User: A tryptophan on a strand, near an acidic helix and a polar loop, marks the binding site on this DUF2004 domain-containing protein from Hymenobacter.

The target sequence is: MNYLLPYFGEINPAQLEEYYQTTAVVKDLTVNLDLNFEHKTISPEVLRAIEEFLNHLTRWDGHNHAALEQDFAADGETADHITFYFDELDEAELSALLPAETSPDARAFRLLKELKLIRVGFYPDGKYDEEQFATFDYALYLAGEPSNQLLAVKTDEQGKVHHITWES

The starting minibinder is: SRKEILKAIQDALQDQYNYLRAQGKIDKETQREMFSNIFRVDKAAKSDDPDAEETMEELVEEFKKIVKAVQ

Predicted complex (target, then binder):
């Protein structure tokens, strides 16, 4: 019996593929979406959780940005990630990312606001030993392309943030 | 092609980082150095600079030195 998921279409919970990939538009950005399954079967209840989660991507994106701001203020991984860019980019590159006349004291926080959601990955049955239900990857766009440096925000089924990590 | 070779270099550096991280051999300072190197290789690969290939070769050699130091 197939289950209809937003964006992904029909999924057979008794005959899963290891990987499904598609795209969605979230706040005018194309975001990659993927499902990662360790096993070939899954309960329909888990697919319902994924469906409900997929219906609120804009809400989760907003919630995650607030979490990144809090992590930045606490000198967490988000702060390390932003400091990295001030060390690695020259002024021309930084000026291209920041609004004109951004005050020196506001530059770091303003750059943080330029992080864009590029991917949401689901790991509902522990593939790759992933303990969290969903991962949201955030990146700066540099010269029109996402950076290969990511901030990953990992959440449970209710969108609660459990982990933020800088990944390369 | 040149683009394919540069992509393979990027993938190899990321794979080496992930391998060493999984072994618990990378502290925060080493992680920062490896991330900087991986970032700069990507920038060089996308650059029209005539010295881009030499820059990438230098970055790969520096990455190898970092790897040797954590063994």

How do they meet?

Expert: The binder's second helix lies across the site. Its Phe35 rests against target Trp166, its Phe39 sits among aromatic and leucine side chains, and its lysines and arginines pair with target carboxylates. Every structure here, and every gain, loss or lack of change, is a computational estimate rather than a measurement.

User: What happens with p.Asp42Glu and p.Lys43Arg, both on that helix?

Expert: The pair is predicted to be harmless, and the starting design remains the current lead. Binder Glu42 keeps the contact with target Asn148 and adds a hydrogen bond to its backbone. Binder Arg43 retains the salt bridge to target Glu93 and reaches the Glu88 backbone. These extra bonds bring no evident advantage.

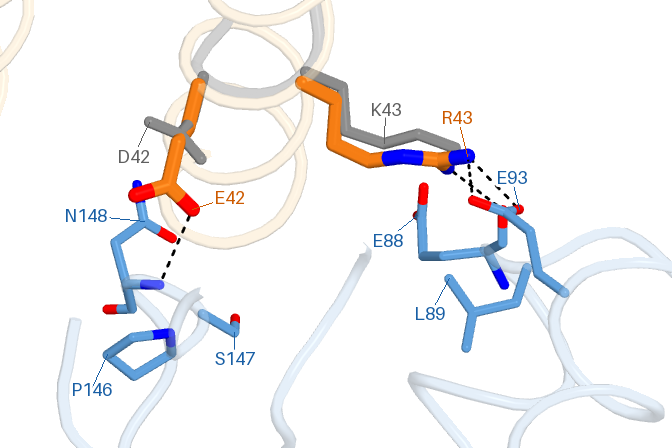
The edits p.Asp42Glu and p.Lys43Arg, with old side chains gray, new ones orange, and target residues including Glu88, Glu93 and Asn148 blue. Only one of the repeated predictions is pictured each time, with dashes for its possible hydrogen bonds; the discussion ignores those that don't recur across predictions.

User: And p.Lys43Glu?

Expert: This candidate is predicted to bind worse. A salt bridge to target Glu93 becomes a close approach of negative charges, which probably repel. Binder Lys28 also loses its pairing with target Glu77.

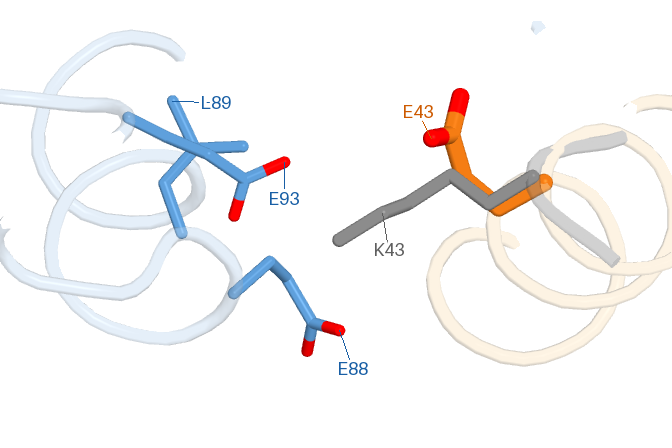
The edit p.Lys43Glu beside target Glu88, Leu89 and Glu93.

User: What about p.Gln14Asn, on the first helix?

Expert: The modelled interface improves, and this becomes the current lead. Glutamine grazes target Asn148 and Ser168, while the shorter asparagine only brushes Ser168. Such faint contacts do not explain the gain.

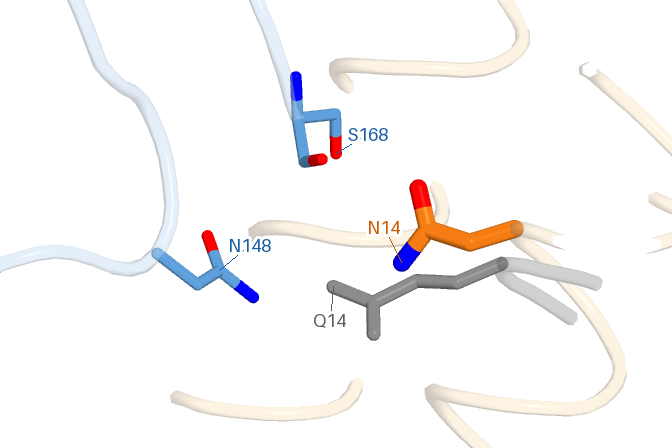
The edit p.Gln14Asn with target Asn148 and Ser168.

User: How does p.Phe39Val fare?

Expert: It is strongly disfavored by the calculation. The binder's phenylalanine nestles among target Phe84, Tyr85, Glu88, Leu89, Leu142 and Gln149, whereas valine reaches only Phe84 and Gln149. Neighboring contacts rearrange, but the smaller side chain probably leaves this largely hydrophobic pocket underfilled.

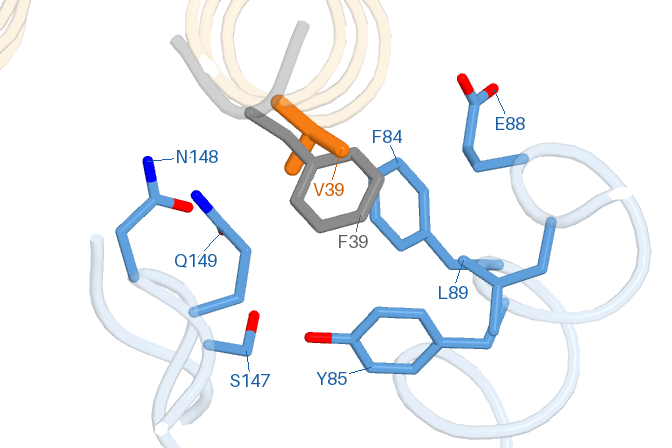
The edit p.Phe39Val among target Phe84, Tyr85, Leu89 and Gln149.

User: What do p.Phe35Ser and p.Lys43Asn do together?

Expert: They are predicted to be harmful. Binder Ser35 still touches target Trp166 and hydrogen-bonds to Ser168, but the Glu167 contact and the backbone bond to Gln149 disappear. Binder Asn43 gives up the salt bridge to target Glu93. New contacts from binder Asn14, Tyr17 and Arg21 apparently fail to compensate, and either edit could be responsible.

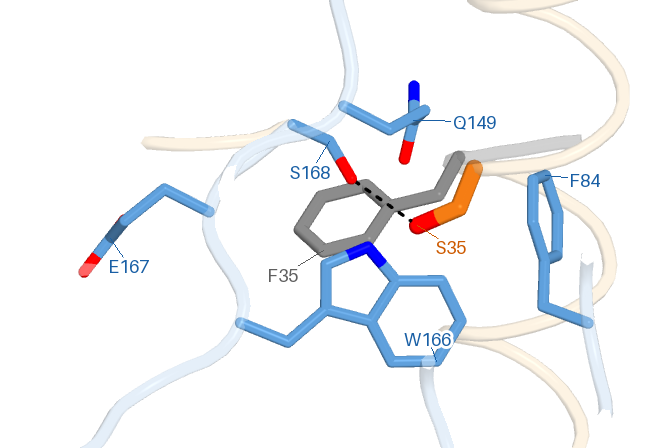
The edit p.Phe35Ser near target Gln149, Trp166, Glu167 and Ser168.

User: And p.Ser36Trp?

Expert: The modelled interface deteriorates sharply. Serine's hydrogen bond to target Glu88 gives way to tryptophan contacts with Leu89, Glu93 and Leu142. Binder Lys28 and Arg32 lose salt bridges to target Asp80 and Asp87, and binder Phe39 parts from target Leu89, suggesting that the bulky ring displaces the helix.

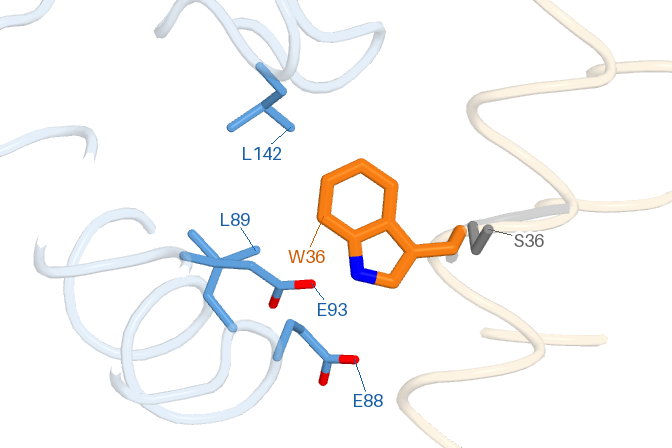
The edit p.Ser36Trp near target Glu88, Leu89, Glu93 and Leu142, with the old binder laid onto the new pose.

User: What about p.Asn14Leu with p.Arg32Gln?

Expert: This candidate is predicted to bind worse. Binder Leu14 sits more fully against target Ser168. Binder Gln32 touches target Trp166 but gives up arginine's contact with Phe84 and its salt bridges to Asp87 and Glu88. Losing positive charge beside those acids is a plausible cause, though neither edit is isolated.

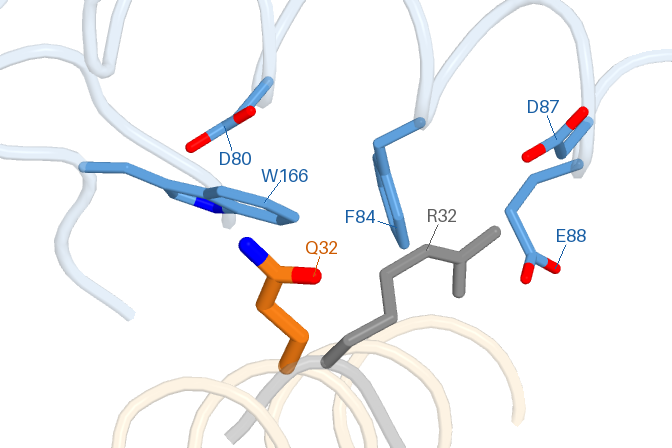
The edit p.Arg32Gln with target Phe84, Asp87, Glu88 and Trp166.

User: And p.Asn14Leu with p.Ser36Asp?

Expert: The calculation strongly disfavors the pair and finds no reliable placement for the binder, so the new contacts are unknown. Aspartate may repel target Glu88, to which binder Ser36 hydrogen-bonds in the current lead. The leucine could also contribute.

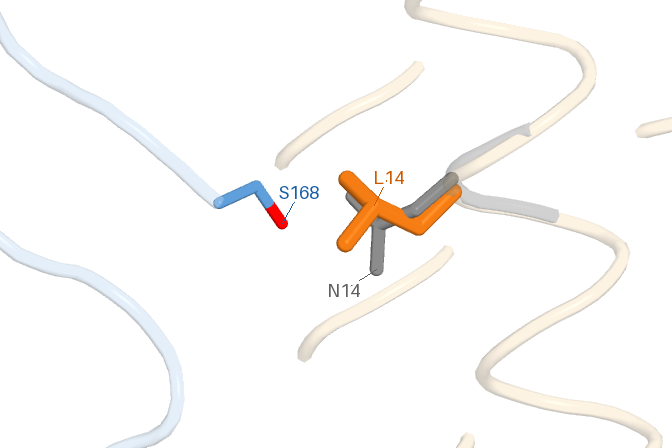
The edit p.Asn14Leu near target Ser168, with the candidate laid onto the earlier design's pose.

User: What does p.Ile38Leu do?

Expert: It is predicted to be harmless, and the current lead stays. This binder position bonds to target Asn148 through its backbone, which either side chain allows. Elsewhere, binder Arg32 leaves target Asp87 and replaces binder Lys28 as the partner of target Asp80.

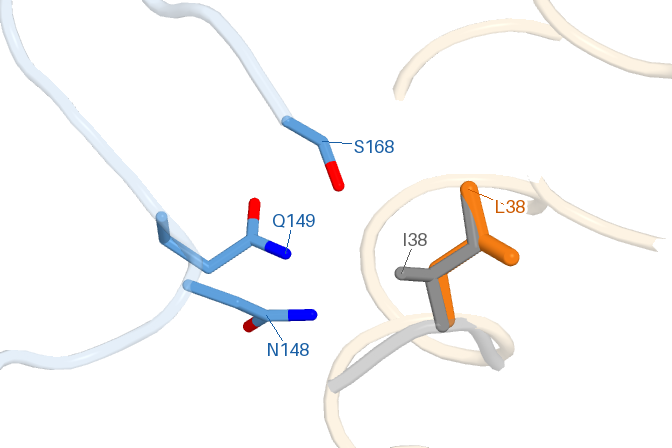
The edit p.Ile38Leu beside target Asn148, Gln149 and Ser168.

User: How about p.Asn14Asp and p.Arg40Phe?

Expert: The modelled interface deteriorates. Binder position 14 still only skims target Ser168. Binder Phe40 lies against target Glu88 without arginine's salt bridge, and binder Ser36 and Phe39 also lose hold of that glutamate. Disruption there is a likely cost, although the edits cannot be separated.

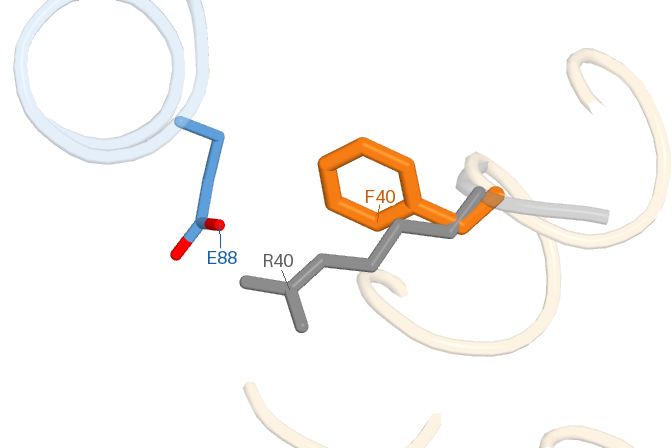
The edit p.Arg40Phe beside target Glu88.

User: What about p.Phe39His with p.Arg40Lys?

Expert: This candidate is predicted to bind much worse, and no dependable arrangement emerges. Histidine is more polar than phenylalanine and may suit the pocket around target Phe84 and Leu89 poorly. Lysine keeps the charge but might engage target Glu88 differently, so either edit may matter.

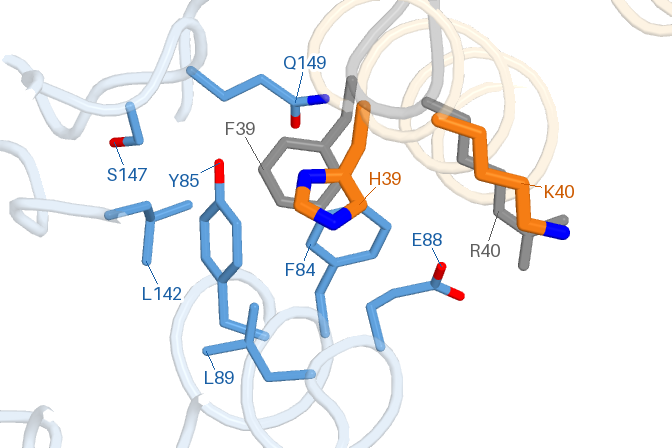
The edits p.Phe39His and p.Arg40Lys with target Phe84, Tyr85, Glu88 and Leu89.

User: And p.Gln31Tyr, on the second helix?

Expert: It is predicted to be very harmful. Glutamine makes only glancing contact with target Trp166, and tyrosine finds no lasting partner. The contacts leave so large a loss unexplained.

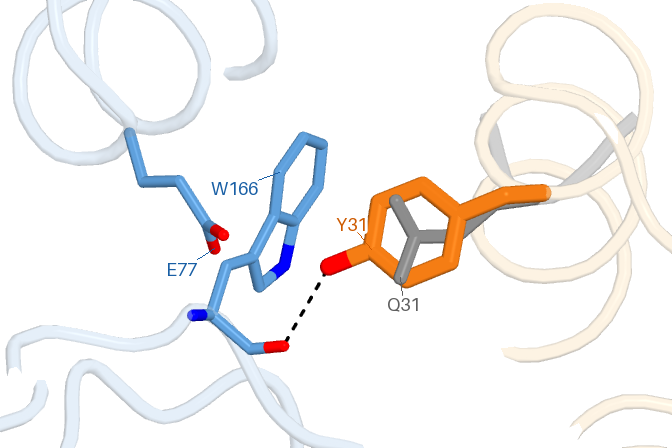
The edit p.Gln31Tyr near target Glu77 and Trp166.

User: How does p.Ser36Asn compare?

Expert: It is disfavored by the calculation. Asparagine leans on target Phe84 and drops the hydrogen bond to Glu88, while binder Arg32 switches from target Asp87 to Asp80. Together with the tryptophan and aspartate candidates, this suggests that a small hydroxyl fits here particularly well.

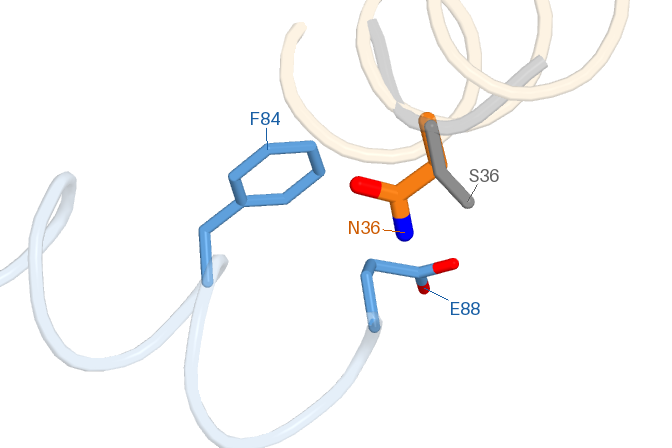
The edit p.Ser36Asn with target Phe84 and Glu88.

User: What happens with p.Lys43Arg and p.Val67Ala?

Expert: The pair is predicted to be helpful, and both edits join Asn14 in the current lead. Binder Arg43 preserves the salt bridge to target Glu93. Binder position 67, on the third helix, has no persistent target contact before or after. The contacts do not account for the gain, and neither edit can take sole credit.

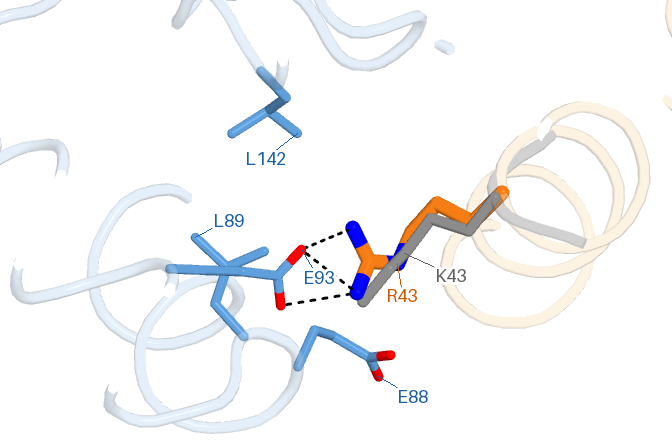
The edit p.Lys43Arg near target Glu88, Leu89, Glu93 and Leu142.

User: And p.Ile38Leu with p.Asp42Gln?

Expert: Predicted binding is about the same, so neither is carried forward. Binder Leu38 keeps the backbone bond to target Asn148. Where aspartate simply touches that residue, binder Gln42 also hydrogen-bonds to the backbones of target Pro146 and Asn148 and rests against Ser147. Salt bridges reshuffle around binder Lys28 and Arg32, possibly offsetting any benefit.

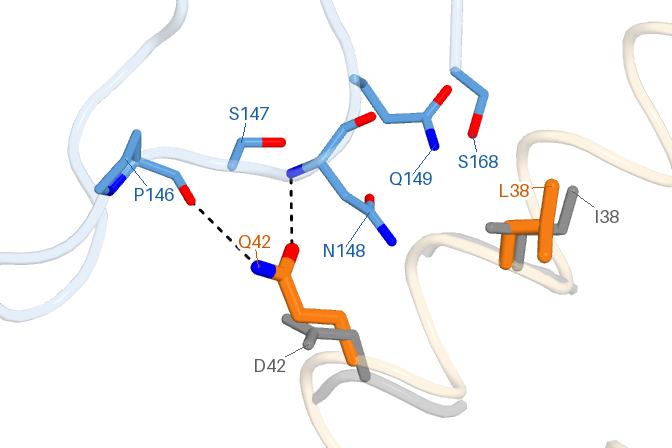
The edits p.Ile38Leu and p.Asp42Gln beside target Pro146, Ser147 and Asn148.

User: What does p.Asn14Gln do?

Expert: Restoring glutamine is predicted to be harmful. Both side chains touch target Ser168, so the reason is unclear, but the result agrees with the earlier preference for asparagine.

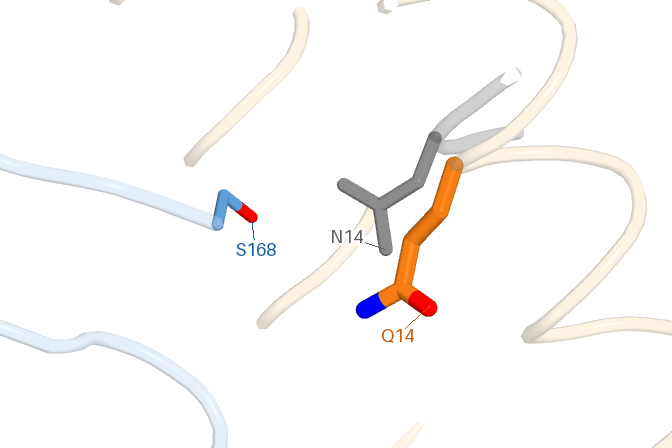
The edit p.Asn14Gln beside target Ser168.

User: How about p.Arg32Gln and p.Phe39Glu?

Expert: This candidate is predicted to bind far worse, with no trustworthy model of the complex. The edits remove the charge that pairs with target Asp87 and replace the ring beside target Phe84 and Tyr85 with a carboxylate. Burying that charge near target Glu88 would probably be costly, though both edits may contribute.

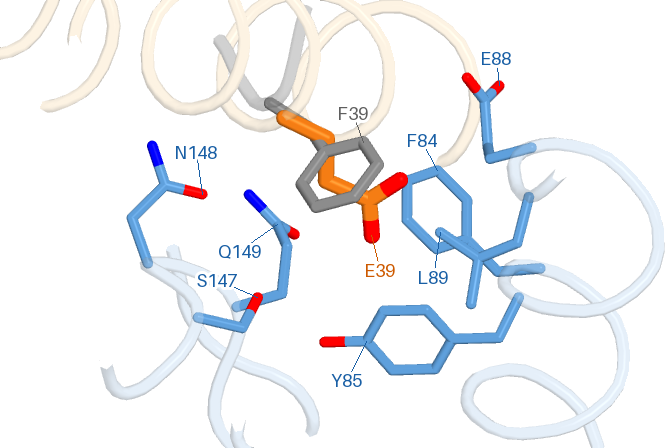
The edit p.Phe39Glu near target Phe84, Tyr85 and Glu88, with the candidate laid onto the earlier design's pose.

User: And p.Thr30Val?

Expert: It is predicted to be harmless, leaving the current lead in place. Neither side chain at this second-helix position steadily engages the target. A new contact between binder Ile38 and target Ser168 makes no evident difference.

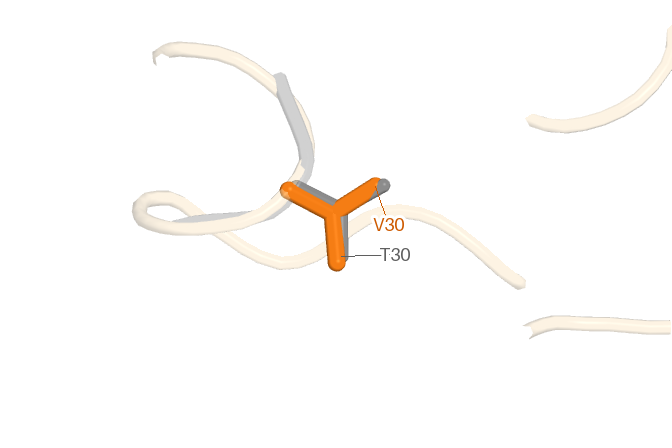
The edit p.Thr30Val, with no target residue close enough to draw.

User: What about p.Ala8Glu with p.Asp42Gln?

Expert: The modelled interface improves, and both enter the current lead. Binder Gln42 again adds bonds to the backbones of target Pro146 and Asn148. Binder position 8 has no stable target contact either way, but along the same helix Gln10 and Asn14 gain hydrogen bonds to target Asn148 and Ser168, respectively. This wider polar network may explain the gain, though neither edit is tested alone.

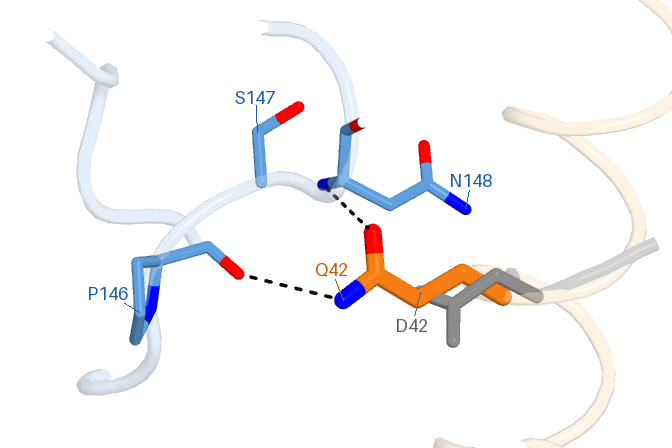
The edit p.Asp42Gln with target Pro146, Ser147 and Asn148.

User: Which design comes out best overall?

Expert: The one carrying p.Ala8Glu, p.Gln14Asn, p.Asp42Gln, p.Lys43Arg and p.Val67Ala. It is predicted to bind far better than the start, and its interface is modelled with confidence.

Its sequence is: SRKEILKEIQDALNDQYNYLRAQGKIDKETQREMFSNIFRVQRAAKSDDPDAEETMEELVEEFKKIAKAVQ

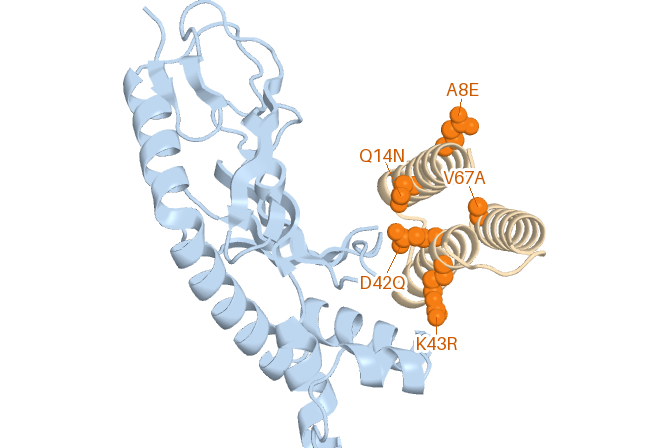
The whole final complex, with the target pale blue, the binder pale orange and side chains that differ from the start as orange spheres.

User: What does this target want from a binder?

Expert: The predictions favor a helix with an aromatic center: binder Phe39 in the pocket formed by target Phe84, Tyr85, Leu89 and Leu142, and binder Phe35 against target Trp166. Between them, they favor the small Ser36, hydrogen-bonded to target Glu88.

Around that center, the favored design sets positive side chains against the target's acids. Binder Lys28 meets target Glu77 and Asp80, while binder Arg32, Arg40, Arg43 and Lys46 meet target Asp87, Glu88, Glu93 and Glu145, respectively. Neutral amides serve the loops, with binder Asn14 at target Ser168 and binder Gln10 and Gln42 around target Asn148. The gains involving binder Gln42 and Arg43 appear only alongside Glu8 and Ala67, respectively.

The calculation disfavors shrinking binder Phe39, enlarging Ser36, reversing the charge at position 43 or putting tyrosine at position 31. Paired edits also caution against polar replacements for either phenylalanine and against removing the charge of binder Arg32 or Arg40.